Interviewer: The target is a DUF2188 domain-containing protein from Micrococcales: MPNYNVYKRGDEWVGERDDATRVSVIASTQAEAYDATRGILARQGGGEISLHGRDGAIRDKNTIAPGNDPRNIKG

The starting antibody Fv, numbered sequentially along each chain, is: VH: QVQLVQSGAEVKKPGSSVKVSCKASGYGVKSYNASWVRQAPGQGLEYLGYILIKPGVTNYNDKFKGRVTITADKSTSTAYMELSSLRSEDTAVYYCARTVEGKKNDYKQVWGQGTMVTVSS VL: DVVMTQSPLSLPVTLGQPASISCRSSQSVLSDLGFNDFYWFQQRPGQSPRRLIYKGSTRESGVPDRFSGSGSGTDFTLKISRVEAEDVGVYYCMQVQHTPPTFGQGTKLEIK

A model of the two together, with the target as the first chain:
């Protein structure tokens, strides 16, 4: 199950998978980075987002529903 | 349940460096970050910076002008804070704080016991 | 830096009576996701700080329900509905919306 972190890097916000070497999302605001990361996870079959505040603490952690076929295919 | 254990008190001379450790332990521990805060004797709290454990990203309070370095060793669940070019004004108790998940979706902020660093000639 | 101003700085309280601590930030701490990036901490004598409230009003797990936080944007209040002996200590507010994160100067709660 993929896990993404949304955090501030310099003057921008990023979404990055735990095991990735490159960020998947770069945005100017936290909300934009969060929403784009949520969209990626939904399309990838779901996972988790850890949202980090500017103090490094986890502000929120959400499980994103898998984007499985709505005809009851379980993910 | 998670405990954070910090390294012991240190006495340092001006101009030297100190490295304080913060080890997370506990059954099923998953730690997301490590933040560092200090408190001079009889004073309030001052934020130093943090590391996000998995991406390895750090952010520092610019007040310290590159004197602070925060690192982590994932294999030992230990975070470190190094403060260089020490001055007498750096005399303080240094705390680490980390966000941990004990039970599923039970996130909380846990603090270490503090490490007294005394800078004197 | 964002200045966090607490009032009062010293708060003597009779056991069993309510207590209220105010904190004002020099800039809004409301995030673009609608969260208040604001904490309350308690530091008992000789101990590490303990987070009581995050997001301005959400109680940390294990914090007694006599502690409550309210407010938004720039003005925040921590209330203790019935002060107990174990509540003695210094209380700090903290904003985490602006870099660097900053604390208030502290409010010392004492039993009179």
């Amino acid at each position: 199950m993929p896990n993404y972190n949304v955090y501030k890097r310099g003057d921008e916000w990023v979404g990055e998978r735990d095991d990735a070497t490159r960020v998947s999302v770069i945005a100017s605001t936290q909300a934009e980075a969060y929403d784009a990361t949520r969209g990626i996870l939904a399309r990838q079959g779901g996972g988790e987002i850890s949202l980090h505040g500017r103090d490094g603490a986890i502000r929120d952690k959400n499980t994103i529903a898998p984007g499985n076929d709505p005809r009851n295919i379980k993910g | 349940q998670v405990q954070l254990v910090q390294s012991g008190a240190e006495v340092k001379k001006p101009g030297s460096s100190v490295k304080v450790s913060c080890k997370a332990s506990g059954y099923g521990v998953k730690s997301y970050n490590a933040s560092w805060v200090r408190q001079a004797p009889g004073q309030g709290l001052e934020y130093l910076g943090y590391i996000l454990i998995k991406p390895g990203v750090t952010n520092y309070n610019d007040k310290f002008k590159g004197r602070v370095t925060i690192t982590a060793d994932k294999s030992t669940s230990t975070a470190y804070m190094e403060l260089s070019s020490l001055r007498s004004e750096d005399t303080a108790v240094y705390y680490c704080a980390r966000t941990v998940e004990g039970k599923k979706n039970d996130y909380k902020q846990v603090w270490g016991q503090g490490t007294m660093v005394t800078v004197s000639s | 830096d964002v200045v966090m101003t607490q009032s009062p700085l010293s708060l003597p309280v009779t056991l069993g009576q309510p207590a209220s601590i105010s904190c004002r930030s020099s800039q809004s701490v409301l995030s673009d996701l609608g969260f208040n990036d604001f904490y309350w901490f308690q530091q008992r004598p000789g101990q590490s700080p303990r987070r009581l409230i995050y997001k301005g009003s959400t109680r940390e797990s294990g914090v007694p329900d006599r502690f409550s936080g309210s407010g938004s944007g720039t003005d925040f209040t921590l209330k203790i509905s019935r002060v107990e002996a174990e509540d003695v200590g210094v209380y700090y507010c903290m904003q985490v919306q602006h870099t660097p994160p900053t604390f208030g100067q502290g409010t010392k709660l004492e039993i009179k």

Designer: All structures and outcomes here are computed predictions, untested by experiment.

Interviewer: What does VH Y50H+V57M do? VH Tyr50 lies against target Arg54, Asp55 and Gly56, and VH Val57 against target Tyr7.

Designer: Computed binding holds steady, so the start remains our reference, the best design so far. Histidine loses target Arg54, while methionine keeps Tyr7. The pair seems to preserve enough packing.

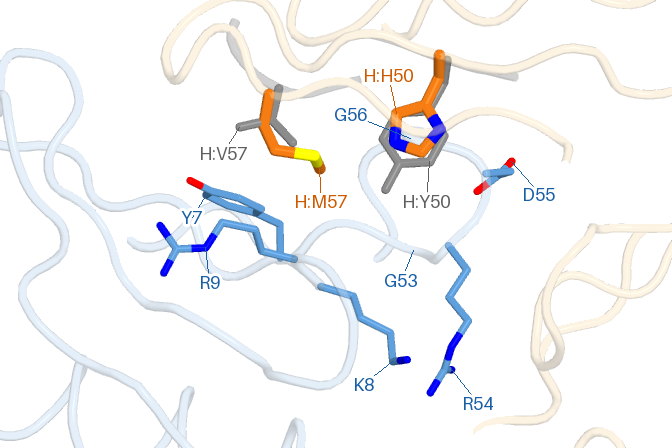
VH Y50H+V57M near target Tyr7 and Asp55, with old side chains gray, new ones orange and target residues blue. Throughout, dashed lines are the polar contacts of just the one model drawn; the discussion ignores those that don't recur across predictions.

Interviewer: And VL F35W, where phenylalanine touches target Leu51?

Designer: It ranks about level. The larger ring also reaches target Arg59 and Asp60, but VH Tyr32 loses its hydrogen bond to target Lys61, possibly offsetting that.

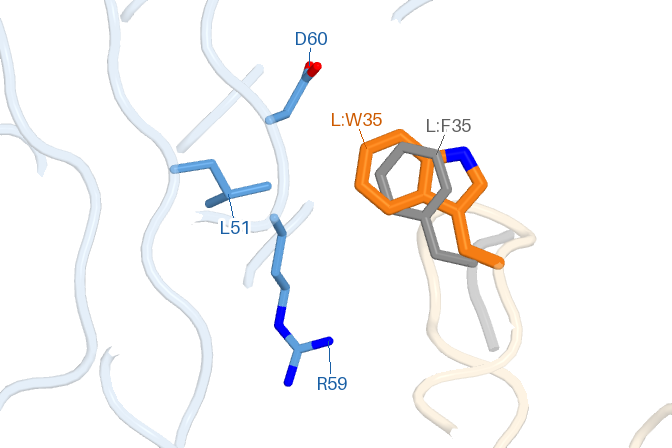
VL F35W beside target Leu51, Arg59 and Asp60.

Interviewer: What about VH Y32E+T99L? Both original residues touch target Ile58; threonine hydrogen-bonds to its backbone, and tyrosine to target Lys61.

Designer: The ranking is essentially unchanged. The modelled pose is too uncertain to explain why.

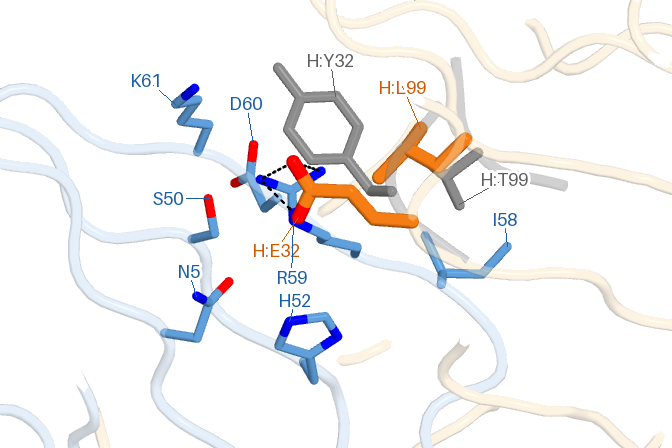
VH Y32E+T99L around target Ile58 and Lys61.

Interviewer: VH K54Y replaces a lysine salt-bridged to target Asp18. What follows?

Designer: Computed binding stays much the same. Tyrosine still rests against Asp18, and its backbone hydrogen-bonds to target Asn5, so the positive charge looks dispensable.

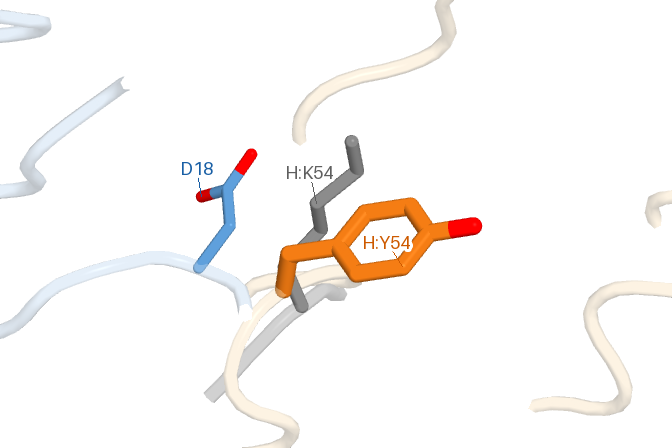
VH K54Y next to target Asp18.

Interviewer: How does VL D37P fare, given the aspartate's salt bridge to target Arg59?

Designer: It roughly ties with the reference. Proline retains contact with Arg59, and VH Val57 picks up target Arg9, which may compensate for the missing charge pair.

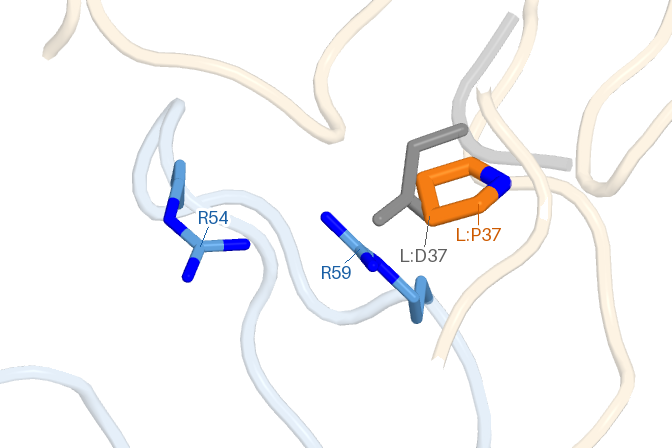
VL D37P with target Arg54 and Arg59.

Interviewer: Take VL D32V+Y39H. The aspartate hydrogen-bonds to target Thr29 and the backbone of Gln30 and Ala31, the tyrosine to target Asp55.

Designer: Computed binding goes down, and no reliable pose emerges. Valine's side chain cannot accept hydrogen bonds, and histidine is shorter than tyrosine, so either replacement could be responsible.

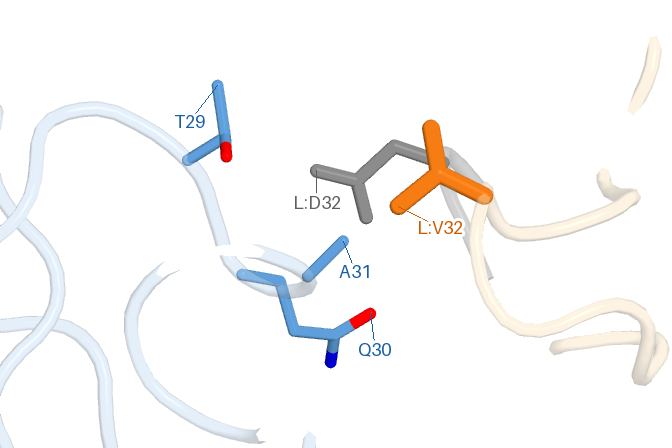
VL D32V beside target Thr29, Gln30 and Ala31.

Interviewer: And VH Q109K + VL Y39K? The glutamine only grazes target Asp55 and Ala57, while the tyrosine has that bond to Asp55.

Designer: This variant ranks lower, also without a trustworthy pose. Both lower-ranking pairs remove VL Tyr39, suggesting that it matters even when an opposite charge is offered to Asp55, though neither isolates it.

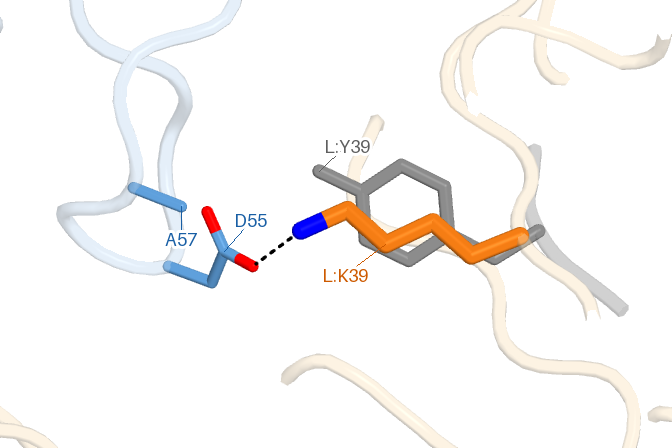
VL Y39K near target Asp55 and Ala57.

Interviewer: What happens with VH N59Y+E101Y? The asparagine brushes target Lys8, and the glutamate forms a salt bridge with target Lys61.

Designer: Computed binding hardly moves. VH Tyr59 finds no lasting partner, while VH Tyr101 lies against target Lys61, perhaps trading charge attraction for comparable packing.

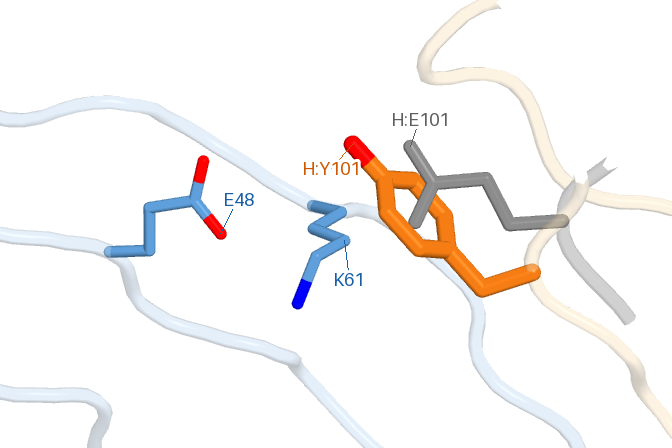
VH E101Y with target Glu48 and Lys61.

Interviewer: VL Leu33 sits against target Gln30, Ala31 and Leu51. What about VL L33Y?

Designer: It ranks alongside the reference, which is still the starting design. The prediction cannot place the ring with confidence.

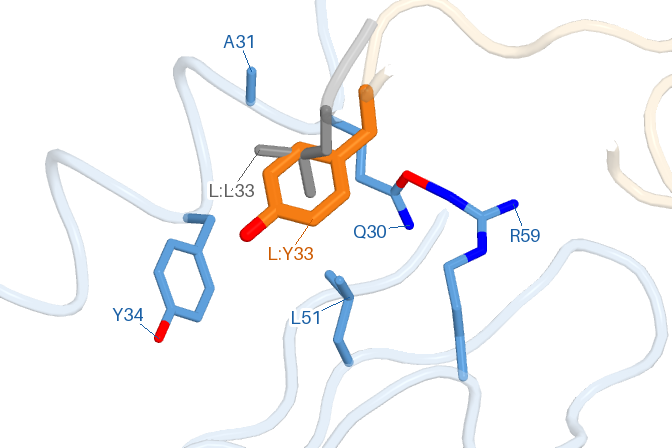
VL L33Y among target Gln30, Ala31, Tyr34 and Leu51.

Interviewer: In the third VH binding loop, Y107F changes a tyrosine resting on target Lys61. How does it compare?

Designer: Computed binding goes up, and this becomes the reference. Phenylalanine keeps Lys61 and adds target Ile58, while VH Thr99 shifts its packing from Ile58 to target Ala57. Without the hydroxyl, the ring probably settles more easily against the nonpolar isoleucine.

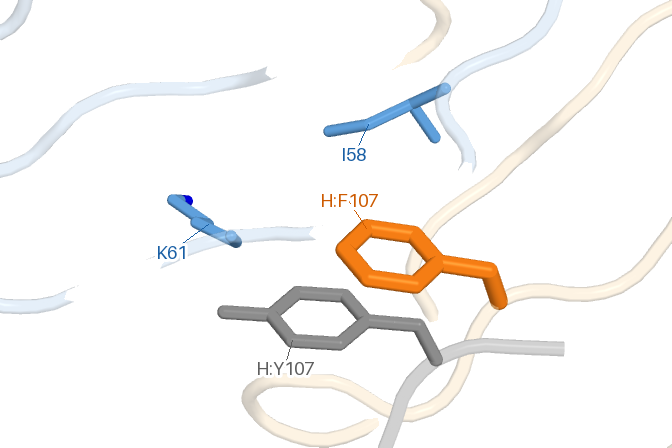
VH Y107F beside target Ile58 and Lys61.

Interviewer: What does VL S31D do on that background? This serine, in the first VL loop, only skims target Gln30 and Arg59.

Designer: It ranks higher and is carried forward. Aspartate hydrogen-bonds to Gln30 and forms a salt bridge with Arg59. A carboxylate serving both partners apparently outweighs the hydrogen bonds that VH Ser35 and VH Tyr47 lose to the target Asp55 backbone.

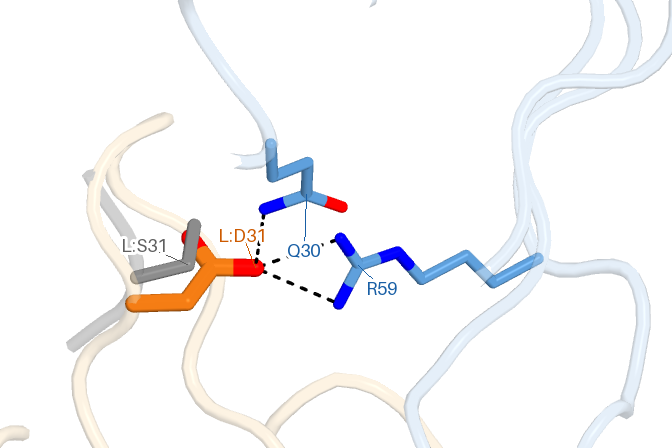
VL S31D with target Gln30 and Arg59.

Interviewer: And VH F107Y, putting the hydroxyl back? The phenylalanine now touches target Ile58, Arg59 and Asp60.

Designer: With tyrosine, computed binding goes down, so phenylalanine stays. The ring contacts target Ile58 and Lys61, and VL Lys55 loses its bond to the target Arg59 backbone. Hydrogen bonds return elsewhere, but the less polar ring's fit seems to count for more.

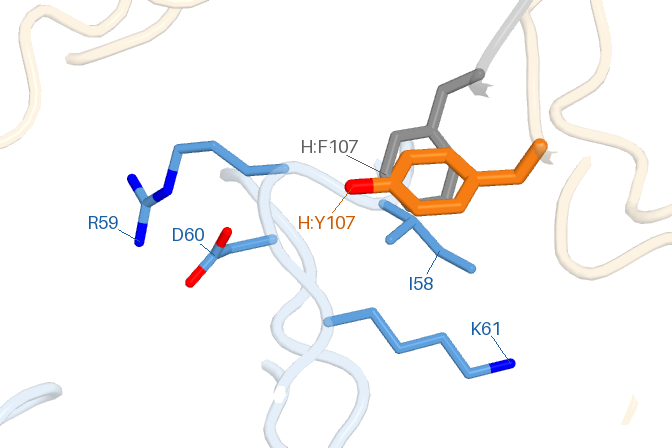
VH F107Y along target Ile58, Arg59, Asp60 and Lys61.

Interviewer: VL Asp37 still pairs with target Arg59. What comes of VL D37Y?

Designer: The variant ranks far lower. Tyrosine touches and hydrogen-bonds to target Gln30 and Arg59, but the salt bridge goes, and VH Phe107 and VL Phe35 both lose Arg59. Since proline is tolerated here in the starting design, bulk disturbing the arginine's surroundings is a likelier cause than lost charge alone.

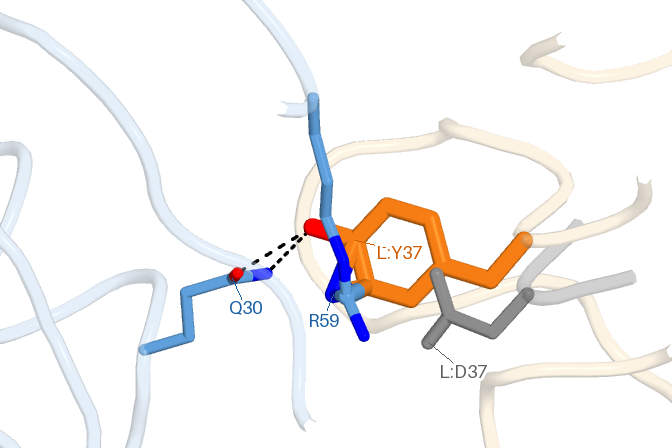
VL D37Y near target Gln30 and Arg59.

Interviewer: How about VL Q97P? Glutamine hydrogen-bonds to target Arg54 through both side chain and backbone.

Designer: There is no real change in rank, and the reference stands. Proline keeps the backbone bond, suggesting that the side-chain bond adds little.

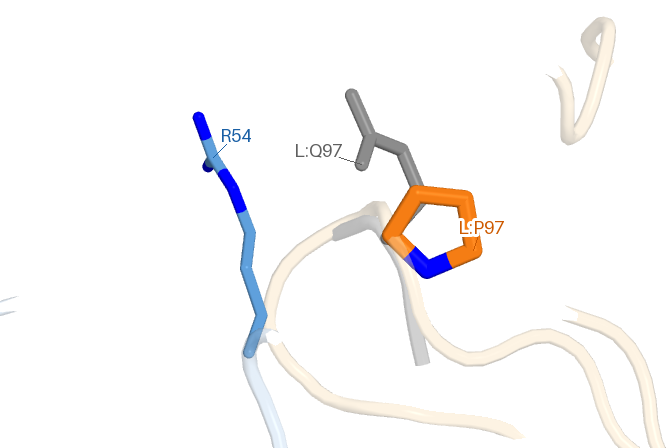
VL Q97P next to target Arg54.

Interviewer: In the same loop, VL Pro101 has no consistent target contact in the reference. What does VL P101F do?

Designer: Computed binding goes up, making this the reference. Phenylalanine reaches target Arg54 and Asp55, plausibly filling space that proline leaves open, although VL Gln97 loses its backbone bond to Arg54.

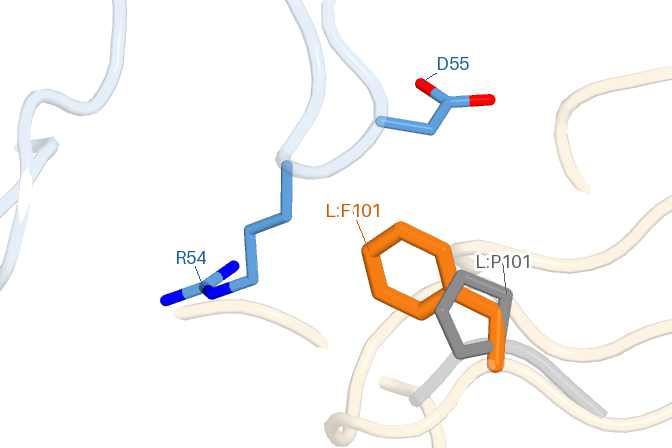
VL P101F beside target Arg54 and Asp55.

Interviewer: And VH L52M+P55F, in the second VH loop? Both original residues touch target Tyr7, and leucine also meets target Gly56.

Designer: The pair ranks higher and is kept. Those contacts persist, while methionine adds target His52 and phenylalanine adds target Asn5 and Glu16. A flexible chain and a broad ring may cover these strands more fully, but their contributions cannot be separated.

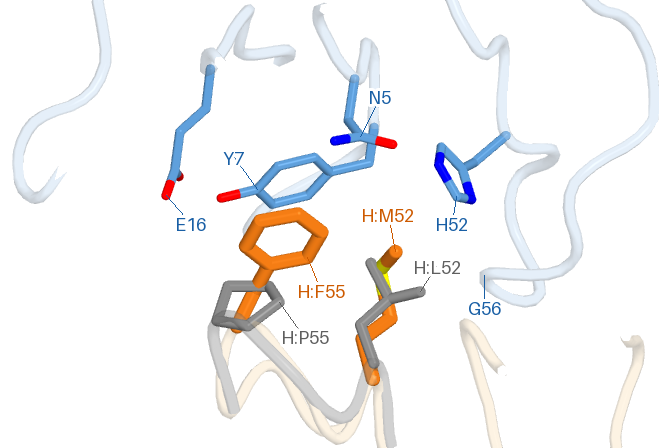
VH L52M+P55F among target Asn5, Tyr7, Glu16, His52 and Gly56.

Interviewer: Which design ranks highest overall?

Designer: The one combining VH L52M+P55F+Y107F with VL S31D+P101F. It ranks far higher than the start, and its interface is confidently predicted.

Its sequence is: VH: QVQLVQSGAEVKKPGSSVKVSCKASGYGVKSYNASWVRQAPGQGLEYLGYIMIKFGVTNYNDKFKGRVTITADKSTSTAYMELSSLRSEDTAVYYCARTVEGKKNDFKQVWGQGTMVTVSS VL: DVVMTQSPLSLPVTLGQPASISCRSSQSVLDDLGFNDFYWFQQRPGQSPRRLIYKGSTRESGVPDRFSGSGSGTDFTLKISRVEAEDVGVYYCMQVQHTPFTFGQGTKLEIK

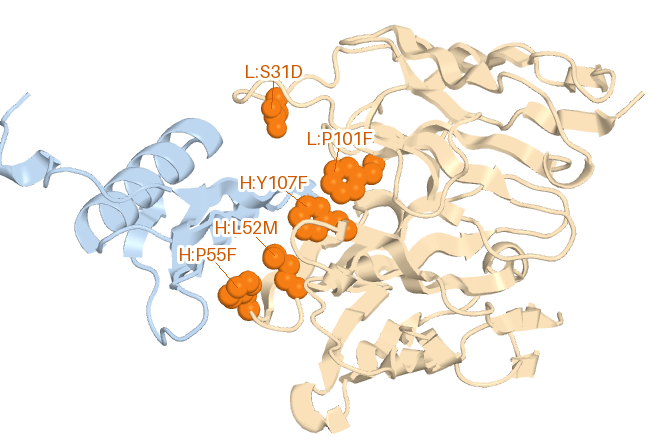
The whole final complex, with the target pale blue, the binder pale orange and side chains that differ from the start as orange spheres.

Interviewer: What does this target want from a binder?

Designer: The predictions favor surrounding target Arg59 with acids and nonpolar rings: aspartates at VL 31 and 37, and phenylalanines at VH 107 and VL 35. The clearest evidence is for VL Asp31 and for VH Phe107, which outranks tyrosine on two backgrounds.

At the target's Arg54 and Asp55 loop, they favor phenylalanine at VL 101 and probably the hydrogen-bonding VL Tyr39. Around target Tyr7, they favor the broader nonpolar cover of VH Met52 and VH Phe55 together. VL Asp32, bonded to the helix backbone at target Gln30 and Ala31, may also be worth retaining.

They argue against a bulky tyrosine at VL 37, a hydroxyl on the VH 107 ring and, less certainly, replacing VL Tyr39. Extra contacts alone do not ensure higher computed binding: a larger side chain seems useful where it has room and leaves its neighbors' packing intact.